# Reading a nanobody interface on pyridoxamine 5'-phosphate oxidase

The starting design is a nanobody that sits against its target, pyridoxamine 5'-phosphate oxidase, with all three of its binding loops (CDRs). All structures and binding outcomes described here come from computation, and none has been measured.

Target sequence: MANSTIRQADILLRECTVMQVATLDIDTGFPNIVSLTPLKSHRSLKEILFYTDRDTTTIHNVLEKPVVAVYCFNELHHSSLLLRAKAVVLTAEEALPSFTENLNSFQKSLQYDRPVIIRCNPLTVKIRYNNDIEFSKLNEI

Starting binder sequence: QLQLVESGGGLVQAGGSMRLSCAASRTVFGLLVGWHRQAPGKQRELVAKILAVLTVYADSVKGRFTISRDNTKNTVYLQMNSLKVEDTAVYYCAAMNINTDEEYWGQGTQVTVSS

The two are predicted to dock like this:
Amino acid sequence: MANSTIRQADILLRECTVMQVATLDIDTGFPNIVSLTPLKSHRSLKEILFYTDRDTTTIHNVLEKPVVAVYCFNELHHSSLLLRAKAVVLTAEEALPSFTENLNSFQKSLQYDRPVIIRCNPLTVKIRYNNDIEFSKLNEI
Amino acid sequence: QLQLVESGGGLVQAGGSMRLSCAASRTVFGLLVGWHRQAPGKQRELVAKILAVLTVYADSVKGRFTISRDNTKNTVYLQMNSLKVEDTAVYYCAAMNINTDEEYWGQGTQVTVSS
């Protein structure tokens, strides 16, 4: 695994303020995709915390099948990042003490009725940049 | 610095429609962009925000107003339908870098809704 692939993936990930999160819809057998915002303090190749509402198809899907794909496209650099991750649903208290201190101003305005966190732990990363595609396994350390 | 210029305001009859534009002097990619309004004698309030494809609306405008963006023109829009007299206000475009909390504000455009 090239050290440069991991470093480039980390750079790309830090530029993603909104990410597309795909889950398996158990009821239909089709994928489900939504846009979610990561917490600013937890956006790394080891762990990404997404802020969302419990009463969503995304949460239902994760509870039934705890795997996700996370995708981000950067228009400025014409680059993309794709993660495959294990996922778990946590209450805000389970995920972070002082949860509200970790929300950005956009997230504070979302006013979710039943806020929850999806904790994603990436297992693999694929990046595309400079017309190249690079892949690496994660979490084998 | 990033400069924001609002346009499209004016006089409109209740029930009518109007589109506001916010032109940015450079790319707003990655920024939180929104519309706020201030009626005479009232505090400025959020109308709508957009971050990438994600949107938030004030309850008073949900279903009537739509925020959108055109990345090729560095422009954010507010489509206002089914306008009410209480929508009369100065409308301000604002942008924020959500990583640094830097804010940028336009000078505002007047919207007047007559009965």
């Amino acid at each position: 695994m090239a050290n440069s692939t991991i470093r480039q993936a980390d750079i790309l990930l830090r530029e993603c303020t909104v990410m597309q999160v795909a889950t398996l819809d158990i009821d239909t057998g089709f994928p489900n995709i939504v846009s979610l915002t990561p917490l600013k303090s937890h956006r790394s190749l080891k762990e990404i915390l997404f802020y969302t509402d419990r009463d969503t198809t995304t949460i239902h899907n994760v509870l039934e099948k705890p795997v996700v794909a996370v995708y981000c496209f950067n228009e400025l650099h014409h680059s993309s990042l794709l993660l495959r991750a294990k996922a778990v649903v946590l209450t805000a208290e389970e995920a972070l003490p002082s949860f509200t201190e970790n929300l950005n101003s956009f997230q504070k305005s979302l006013q979710y009725d039943r806020p929850v966190i999806i904790r994603c732990n990436p297992l693999t990363v694929k990046i595309r940049y400079n017309n190249d595609i690079e892949f690496s396994k994660l979490n084998e350390i | 610095q990033l400069q924001l210029v609002e346009s499209g305001g004016g006089l409109v009859q209740a029930g009518g429609s109007m589109r506001l534009s916010c032109a940015a002097s450079r790319t707003v990619f990655g920024l939180l962009v929104g519309w706020h309004r201030q009626a005479p004698g009232k505090q400025r309030e959020l109308v709508a925000k957009i971050l990438a494809v994600l949107t938030v609306y004030a309850d008073s405008v949900k279903g009537r107003f739509t925020i959108s963006r055109d990345n090729t023109k560095n422009t954010v829009y507010l489509q206002m339908n089914s306008l009410k007299v209480e929508d009369t206000a100065v409308y301000y475009c604002a942008a924020m870098n959500i990583n640094t909390d830097e804010e940028y504000w336009g000078q505002g455009t007047q919207v007047t809704v007559s009965s």

Residues are numbered sequentially along each chain, not by an antibody scheme. The binder's Leu51, Ala52, Leu54 and Val56 in CDR2, together with Leu32 in CDR1, cover a largely hydrophobic patch around target Val18 and Phe106. Binder Phe29 rests on the target's Asn74, Glu75 and Leu76, while framework Asn71 hydrogen-bonds to that glutamate. In CDR3, Ile98 lies against target Thr17.

## 1. Positions 29 and 54

The first candidate has proline in place of Phe29, which touches target Asn74, Glu75 and Leu76, and isoleucine in place of Leu54, which touches target Val18, Ser35 and Phe106. It scores below the starting design, which remains the running best.

No reliable pose emerges. Proline may distort CDR1, or isoleucine's branching near the backbone may fit poorly, but the two effects cannot be separated.

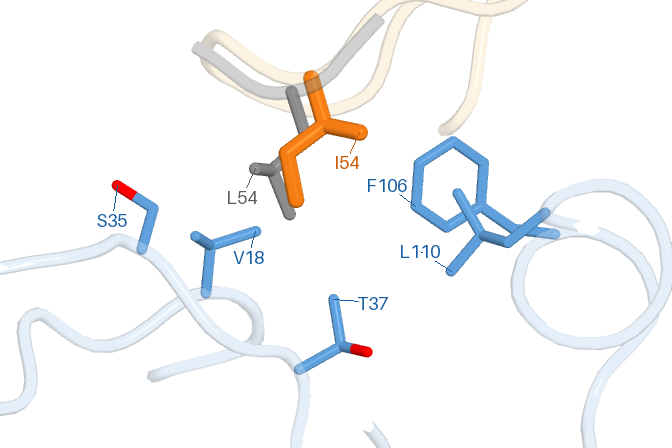
Isoleucine (orange) in place of Leu54 (gray), with target residues including Val18, Ser35 and Phe106 in blue. The close-ups each come from a single predicted structure, whose polar contacts are dashed; only those that persist from model to model count as bonds in the text.

## 2. Positions 29 and 99

Isoleucine in place of Phe29, beside target Glu75 and Leu76, comes with serine in place of Asn99, a CDR3 residue that grazes target Thr17 and Arg43. Computed binding goes down.

The binder's placement is uncertain, so contacts cannot show which mutation is responsible.

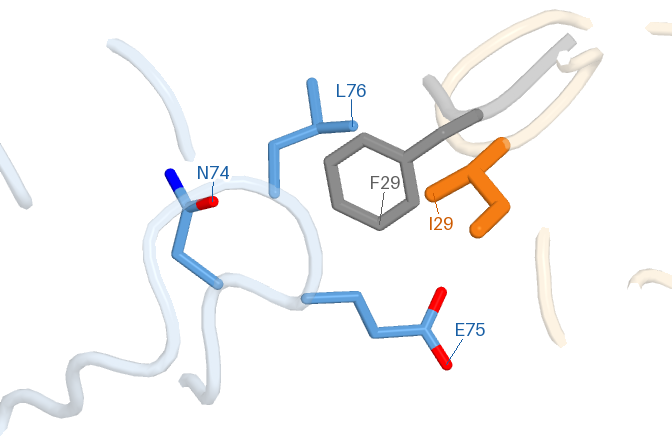
Isoleucine in place of Phe29, beside target Asn74, Glu75 and Leu76.

## 3. Positions 29 and 32

Both mutations fall in CDR1: leucine in place of Phe29, which meets target Asn74 through Leu76, and tyrosine in place of Leu32, which leans on target Phe106. The result is a predicted loss.

Tyrosine may be too bulky beside the target's ring, though without a dependable pose this is a guess.

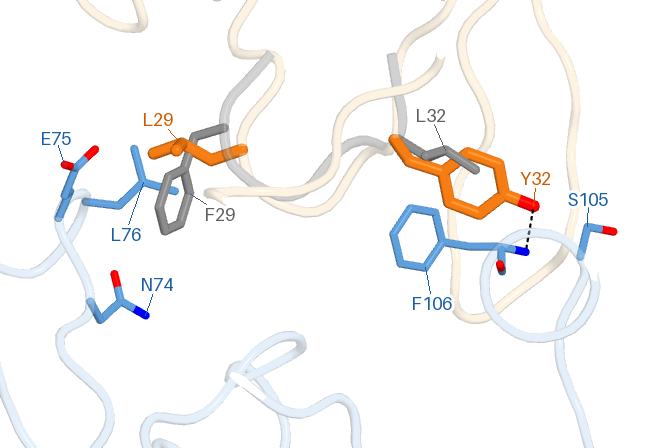
Leucine in place of Phe29 and tyrosine in place of Leu32, with target Glu75, Leu76 and Phe106.

## 4. Positions 52 and 54

In CDR2, threonine goes in place of Ala52 and aspartate in place of Leu54. Both old residues touch target Val18, and the leucine also reaches Ser35 and Phe106. This candidate underperforms in silico.

Its binding geometry is unresolved. Burying a charge against hydrophobic side chains is usually costly, making aspartate a plausible cause, although threonine could also crowd the site.

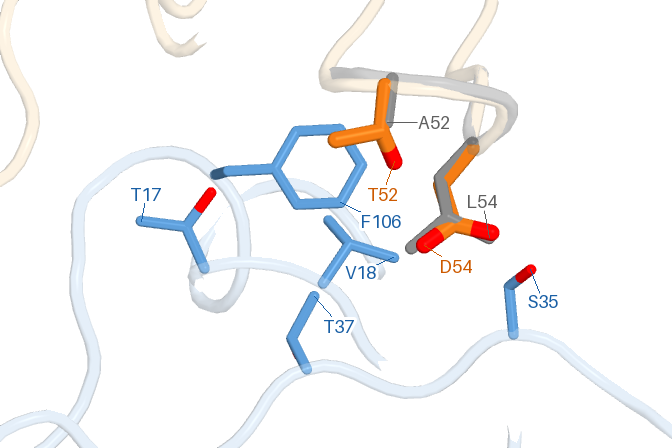
Aspartate in place of Leu54 and threonine in place of Ala52, overlaid on the earlier pose near target Val18, Ser35 and Phe106.

## 5. Positions 32 and 98

Next come phenylalanine in place of Leu32, which contacts target Phe106, and glutamine in place of Ile98, which contacts target Thr17. The pair is predicted to weaken binding.

There is no trustworthy complex to inspect. Added bulk at 32 or added polarity at 98 could each be at fault.

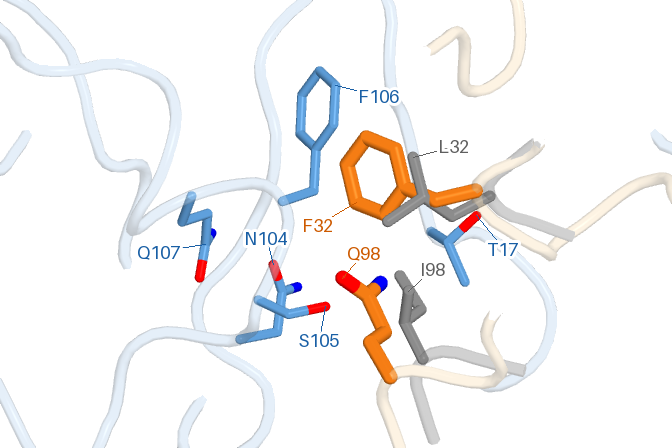
Glutamine in place of Ile98 and phenylalanine in place of Leu32, overlaid on the earlier pose near target Thr17, Asn104 and Phe106.

## 6. Position 51

Threonine in place of Leu51 changes a CDR2 residue that spans target Val18 and Phe106. The candidate scores below the running best.

It cannot be placed with confidence, but here a single mutation accounts for the outcome. A shorter, more polar side chain probably bridges the two hydrophobic residues less well.

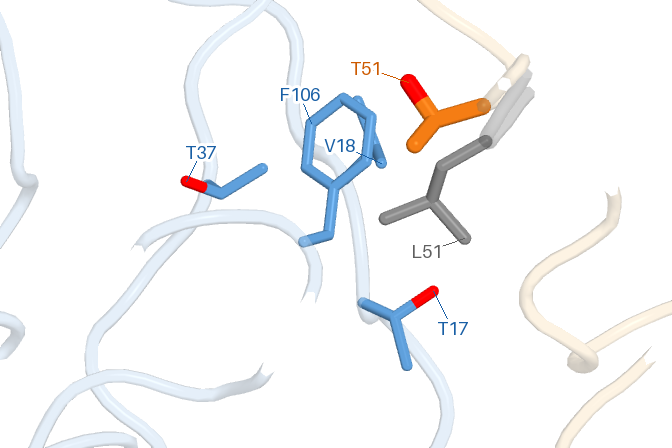
Threonine in place of Leu51, overlaid on the earlier pose near target Val18 and Phe106.

## 7. Positions 29 and 32

This candidate combines valine in place of Phe29, next to target Asn74 through Leu76, with phenylalanine in place of Leu32, next to target Phe106. Computed binding goes down.

Again the pose is uncertain. Every candidate with an aromatic ring at 32 has fallen short, which suggests limited room, but each also carries a second mutation.

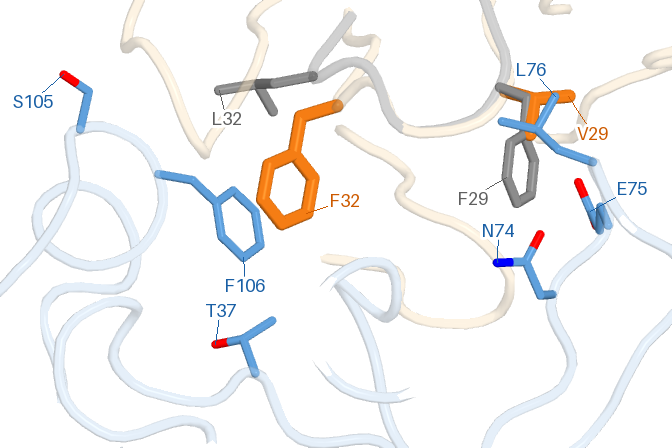
Valine in place of Phe29 and phenylalanine in place of Leu32, with target Glu75, Leu76 and Phe106.

## 8. Position 96

Glutamate goes in place of Met96, a CDR3 residue that only brushes target Ser105. This brings a predicted gain, and the candidate becomes the running best.

Glu96 hydrogen-bonds to Ser105, which lies in a helix beside Phe106. A carboxylate is a good partner for a serine hydroxyl, so the gain likely comes from turning a marginal contact into a specific one.

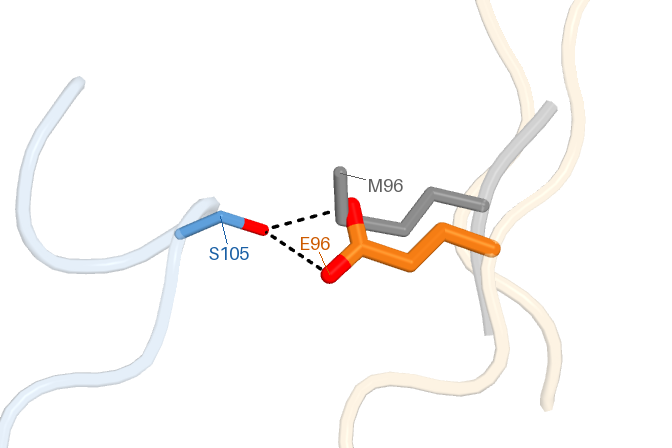
Glutamate in place of Met96, beside target Ser105.

## 9. Position 98

With Glu96 retained, leucine goes in place of Ile98, which now touches target Thr17 and Asn104. The candidate outperforms the running best in silico and replaces it.

Leu98 keeps only the Asn104 contact, but its neighbors gain partners. Binder Asn99 hydrogen-bonds to the backbone of target Arg14, and binder Asp101 forms a salt bridge with target Lys40. Moving the side chain's branch outward may let CDR3 settle more favorably.

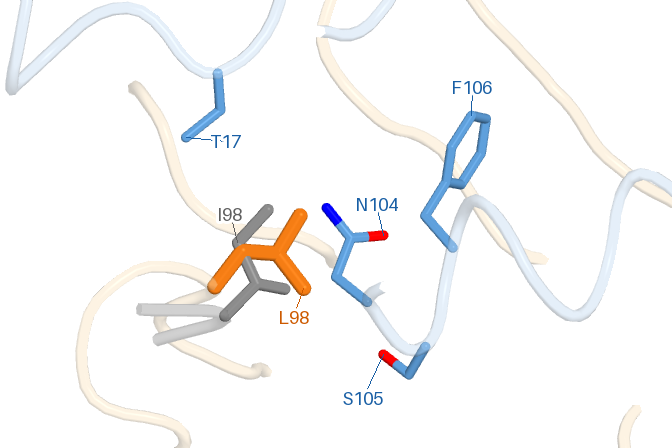
Leucine in place of Ile98, near target Thr17 and Asn104.

## 10. Position 29

Glycine in place of Phe29 removes the ring lying on target Asn74, Glu75 and Leu76. Computed binding is about unchanged, and the running best keeps phenylalanine.

Gly29 scarcely reaches Glu75, and hydrogen bonds disappear from binder Asn71 to target Glu75 and from binder Asn99 to the target's Arg14 backbone. The ring apparently contributes less than its contacts suggest.

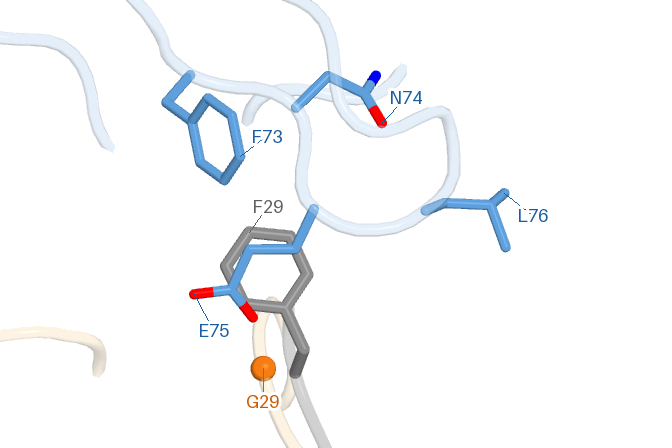
Glycine in place of Phe29, with target Phe73 through Leu76.

## 11. Position 98

Tyrosine in place of Leu98 enlarges the side chain resting on target Asn104. The mutation is predicted to weaken binding.

Tyr98 touches target Thr17 and Asn104 and hydrogen-bonds to Gln107 and the Pro38 backbone. Binder Lys49 also gains a hydrogen bond to target Ser105, while binder Asn99 loses its bond to the Arg14 backbone. These richer contacts do not explain the loss; fitting the large ring may strain CDR3.

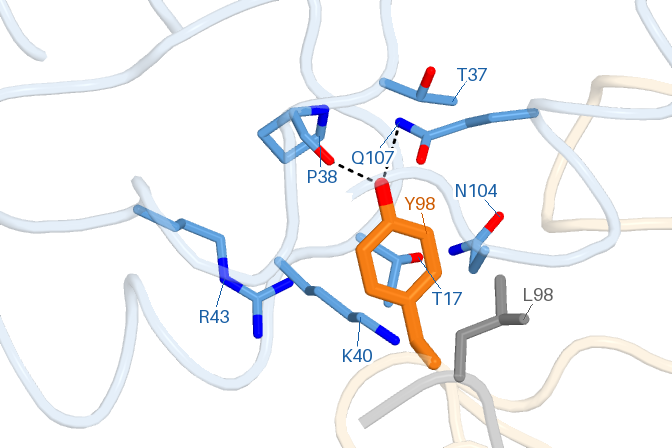
Tyrosine in place of Leu98, among target Thr17, Pro38, Asn104 and Gln107.

## 12. Positions 54 and 98

Tyrosine in place of Leu54, which meets target Val18, Ser35 and Phe106, accompanies valine in place of Leu98, which meets target Asn104. The candidate scores far below the running best.

No convincing pose is found. Tyrosine may overfill the hydrophobic patch and valine may unsettle CDR3, but neither mutation is tested alone.

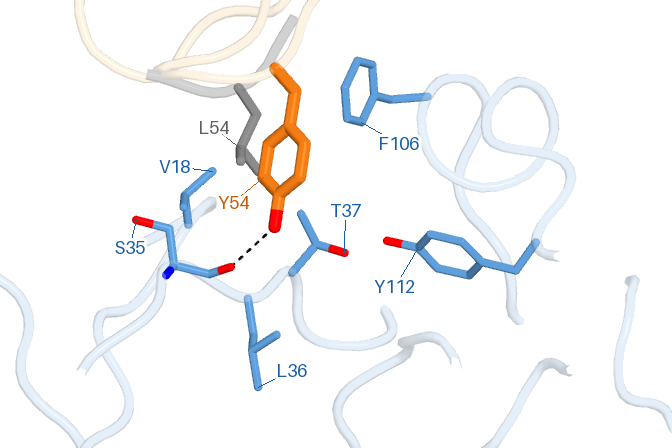
Tyrosine in place of Leu54, near target Val18, Ser35 and Phe106.

## 13. Position 99

Leucine goes in place of Asn99, which in the running best hydrogen-bonds to target Arg43 and the Arg14 backbone and, through its own backbone, to target Lys40. The outcome is a predicted loss.

Leu99 lies against target Glu15 and Thr17 without those bonds, and binder Asn71 loses its bond to target Glu75. Nonpolar contact seems a poor exchange in such charged surroundings.

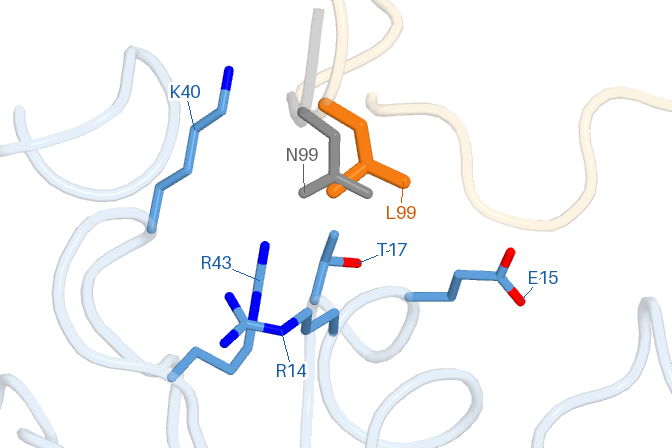
Leucine in place of Asn99, among target Arg14, Glu15, Thr17, Lys40 and Arg43.

## 14. Positions 29 and 49

Isoleucine in place of Phe29, which covers target Asn74 through Leu76, is paired with asparagine in place of Lys49, a CDR2 residue hydrogen-bonded to the backbone of target Ser105. Computed binding goes up, and both mutations join the running best.

Asn49 contacts target Phe106 and hydrogen-bonds to Ser109, while binder Leu32 now reaches target Ser105. Ile29 still touches Glu75 and Leu76, though binder Asn71 loses its bond to Glu75. The short amide may suit the helix surface better than lysine, but the credit belongs to the pair. Ile29 also appears in candidate 2, a reminder that one paired result cannot settle a mutation's value.

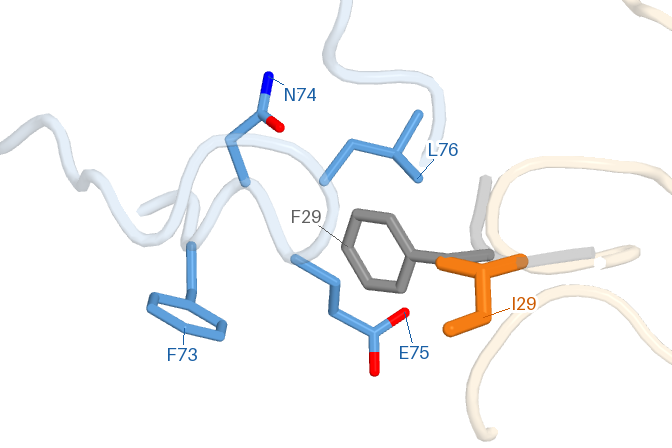
Isoleucine in place of Phe29, with target Phe73 through Leu76.

## 15. Position 53

Leucine in place of Val53 lengthens a CDR2 side chain that just skims target Ser35. The candidate scores about level with the running best, so valine stays.

Leu53 makes no lasting contact with the target, suggesting that this position lies at the edge of the interface.

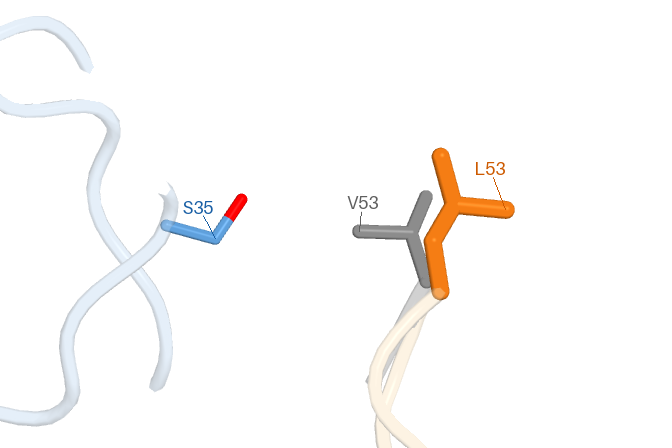
Leucine in place of Val53, near target Ser35.

## 16. Position 54

Valine in place of Leu54 shortens the side chain spanning target Val18, Ser35 and Phe106. It underperforms in silico.

Val54 retains only Phe106. Being hydrophobic appears insufficient here, since leucine's length and shape are probably needed to reach across the patch.

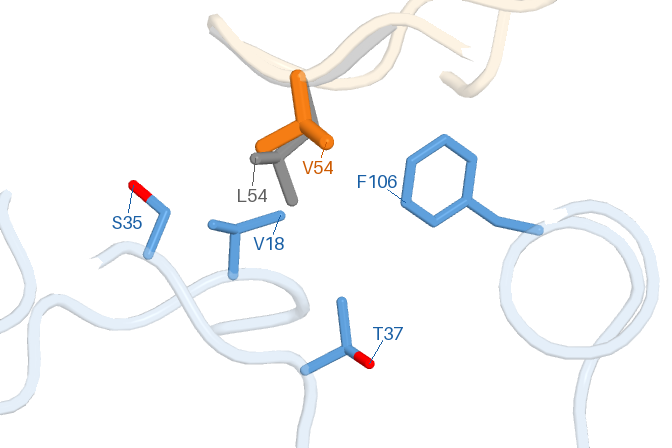
Valine in place of Leu54, with target Val18, Ser35 and Phe106.

## 17. Position 99

Histidine goes in place of Asn99, whose hydrogen bond in the current running best is to target Arg43. This is predicted to weaken binding.

His99 bonds to the backbone of target Arg14 and touches Glu15 and Thr17, but gives up Arg43. Leucine also loses that bond, so the small amide may be valuable for engaging the arginine.

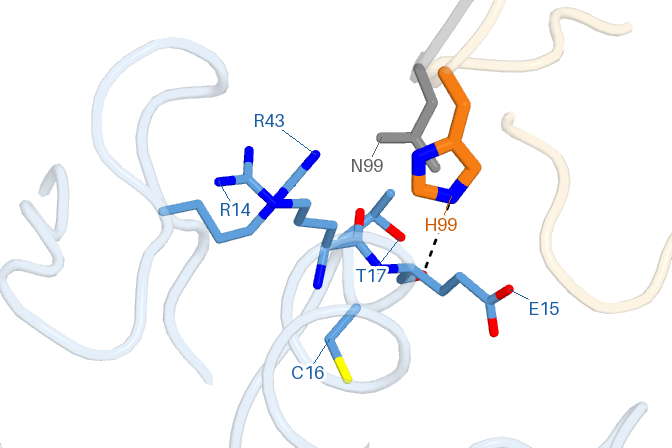
Histidine in place of Asn99, among target Arg14, Glu15, Thr17 and Arg43.

## The overall best design

Candidate 14 is the overall best, scoring far above the starting design with a confidently predicted interface. It carries Ile29, Asn49, Glu96 and Leu98.

Final binder sequence: QLQLVESGGGLVQAGGSMRLSCAASRTVIGLLVGWHRQAPGKQRELVANILAVLTVYADSVKGRFTISRDNTKNTVYLQMNSLKVEDTAVYYCAAENLNTDEEYWGQGTQVTVSS

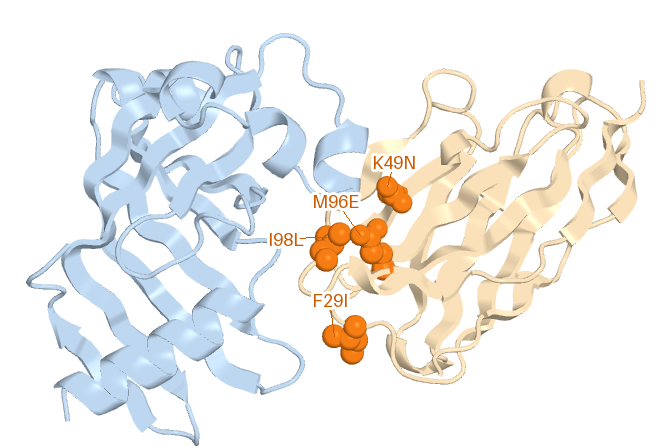
The whole final complex, with the target pale blue, the binder pale orange and side chains that differ from the start as orange spheres.

## What this target wants from a binder

The predictions favor an aliphatic core over target Val18 and Phe106. Single mutations support leucine at binder positions 51 and 54, while Leu32, Ala52 and Val56 complete the modelled patch.

Around that core, they favor matched polar partners: binder Glu96 for target Ser105, Asn99 for Arg43 and, on less direct evidence, Asn49 for Ser109 and Asp101 for Lys40. At binder position 98, leucine is preferred to isoleucine or tyrosine. Positions 29 and 53 appear more forgiving.

The predictions argue against shortening the core leucines or replacing Asn99 with leucine or histidine. Paired mutations also caution against charge or bulk at 54 and aromatic rings at 32. Throughout, a side chain's fit appears to matter more than how many target residues it touches.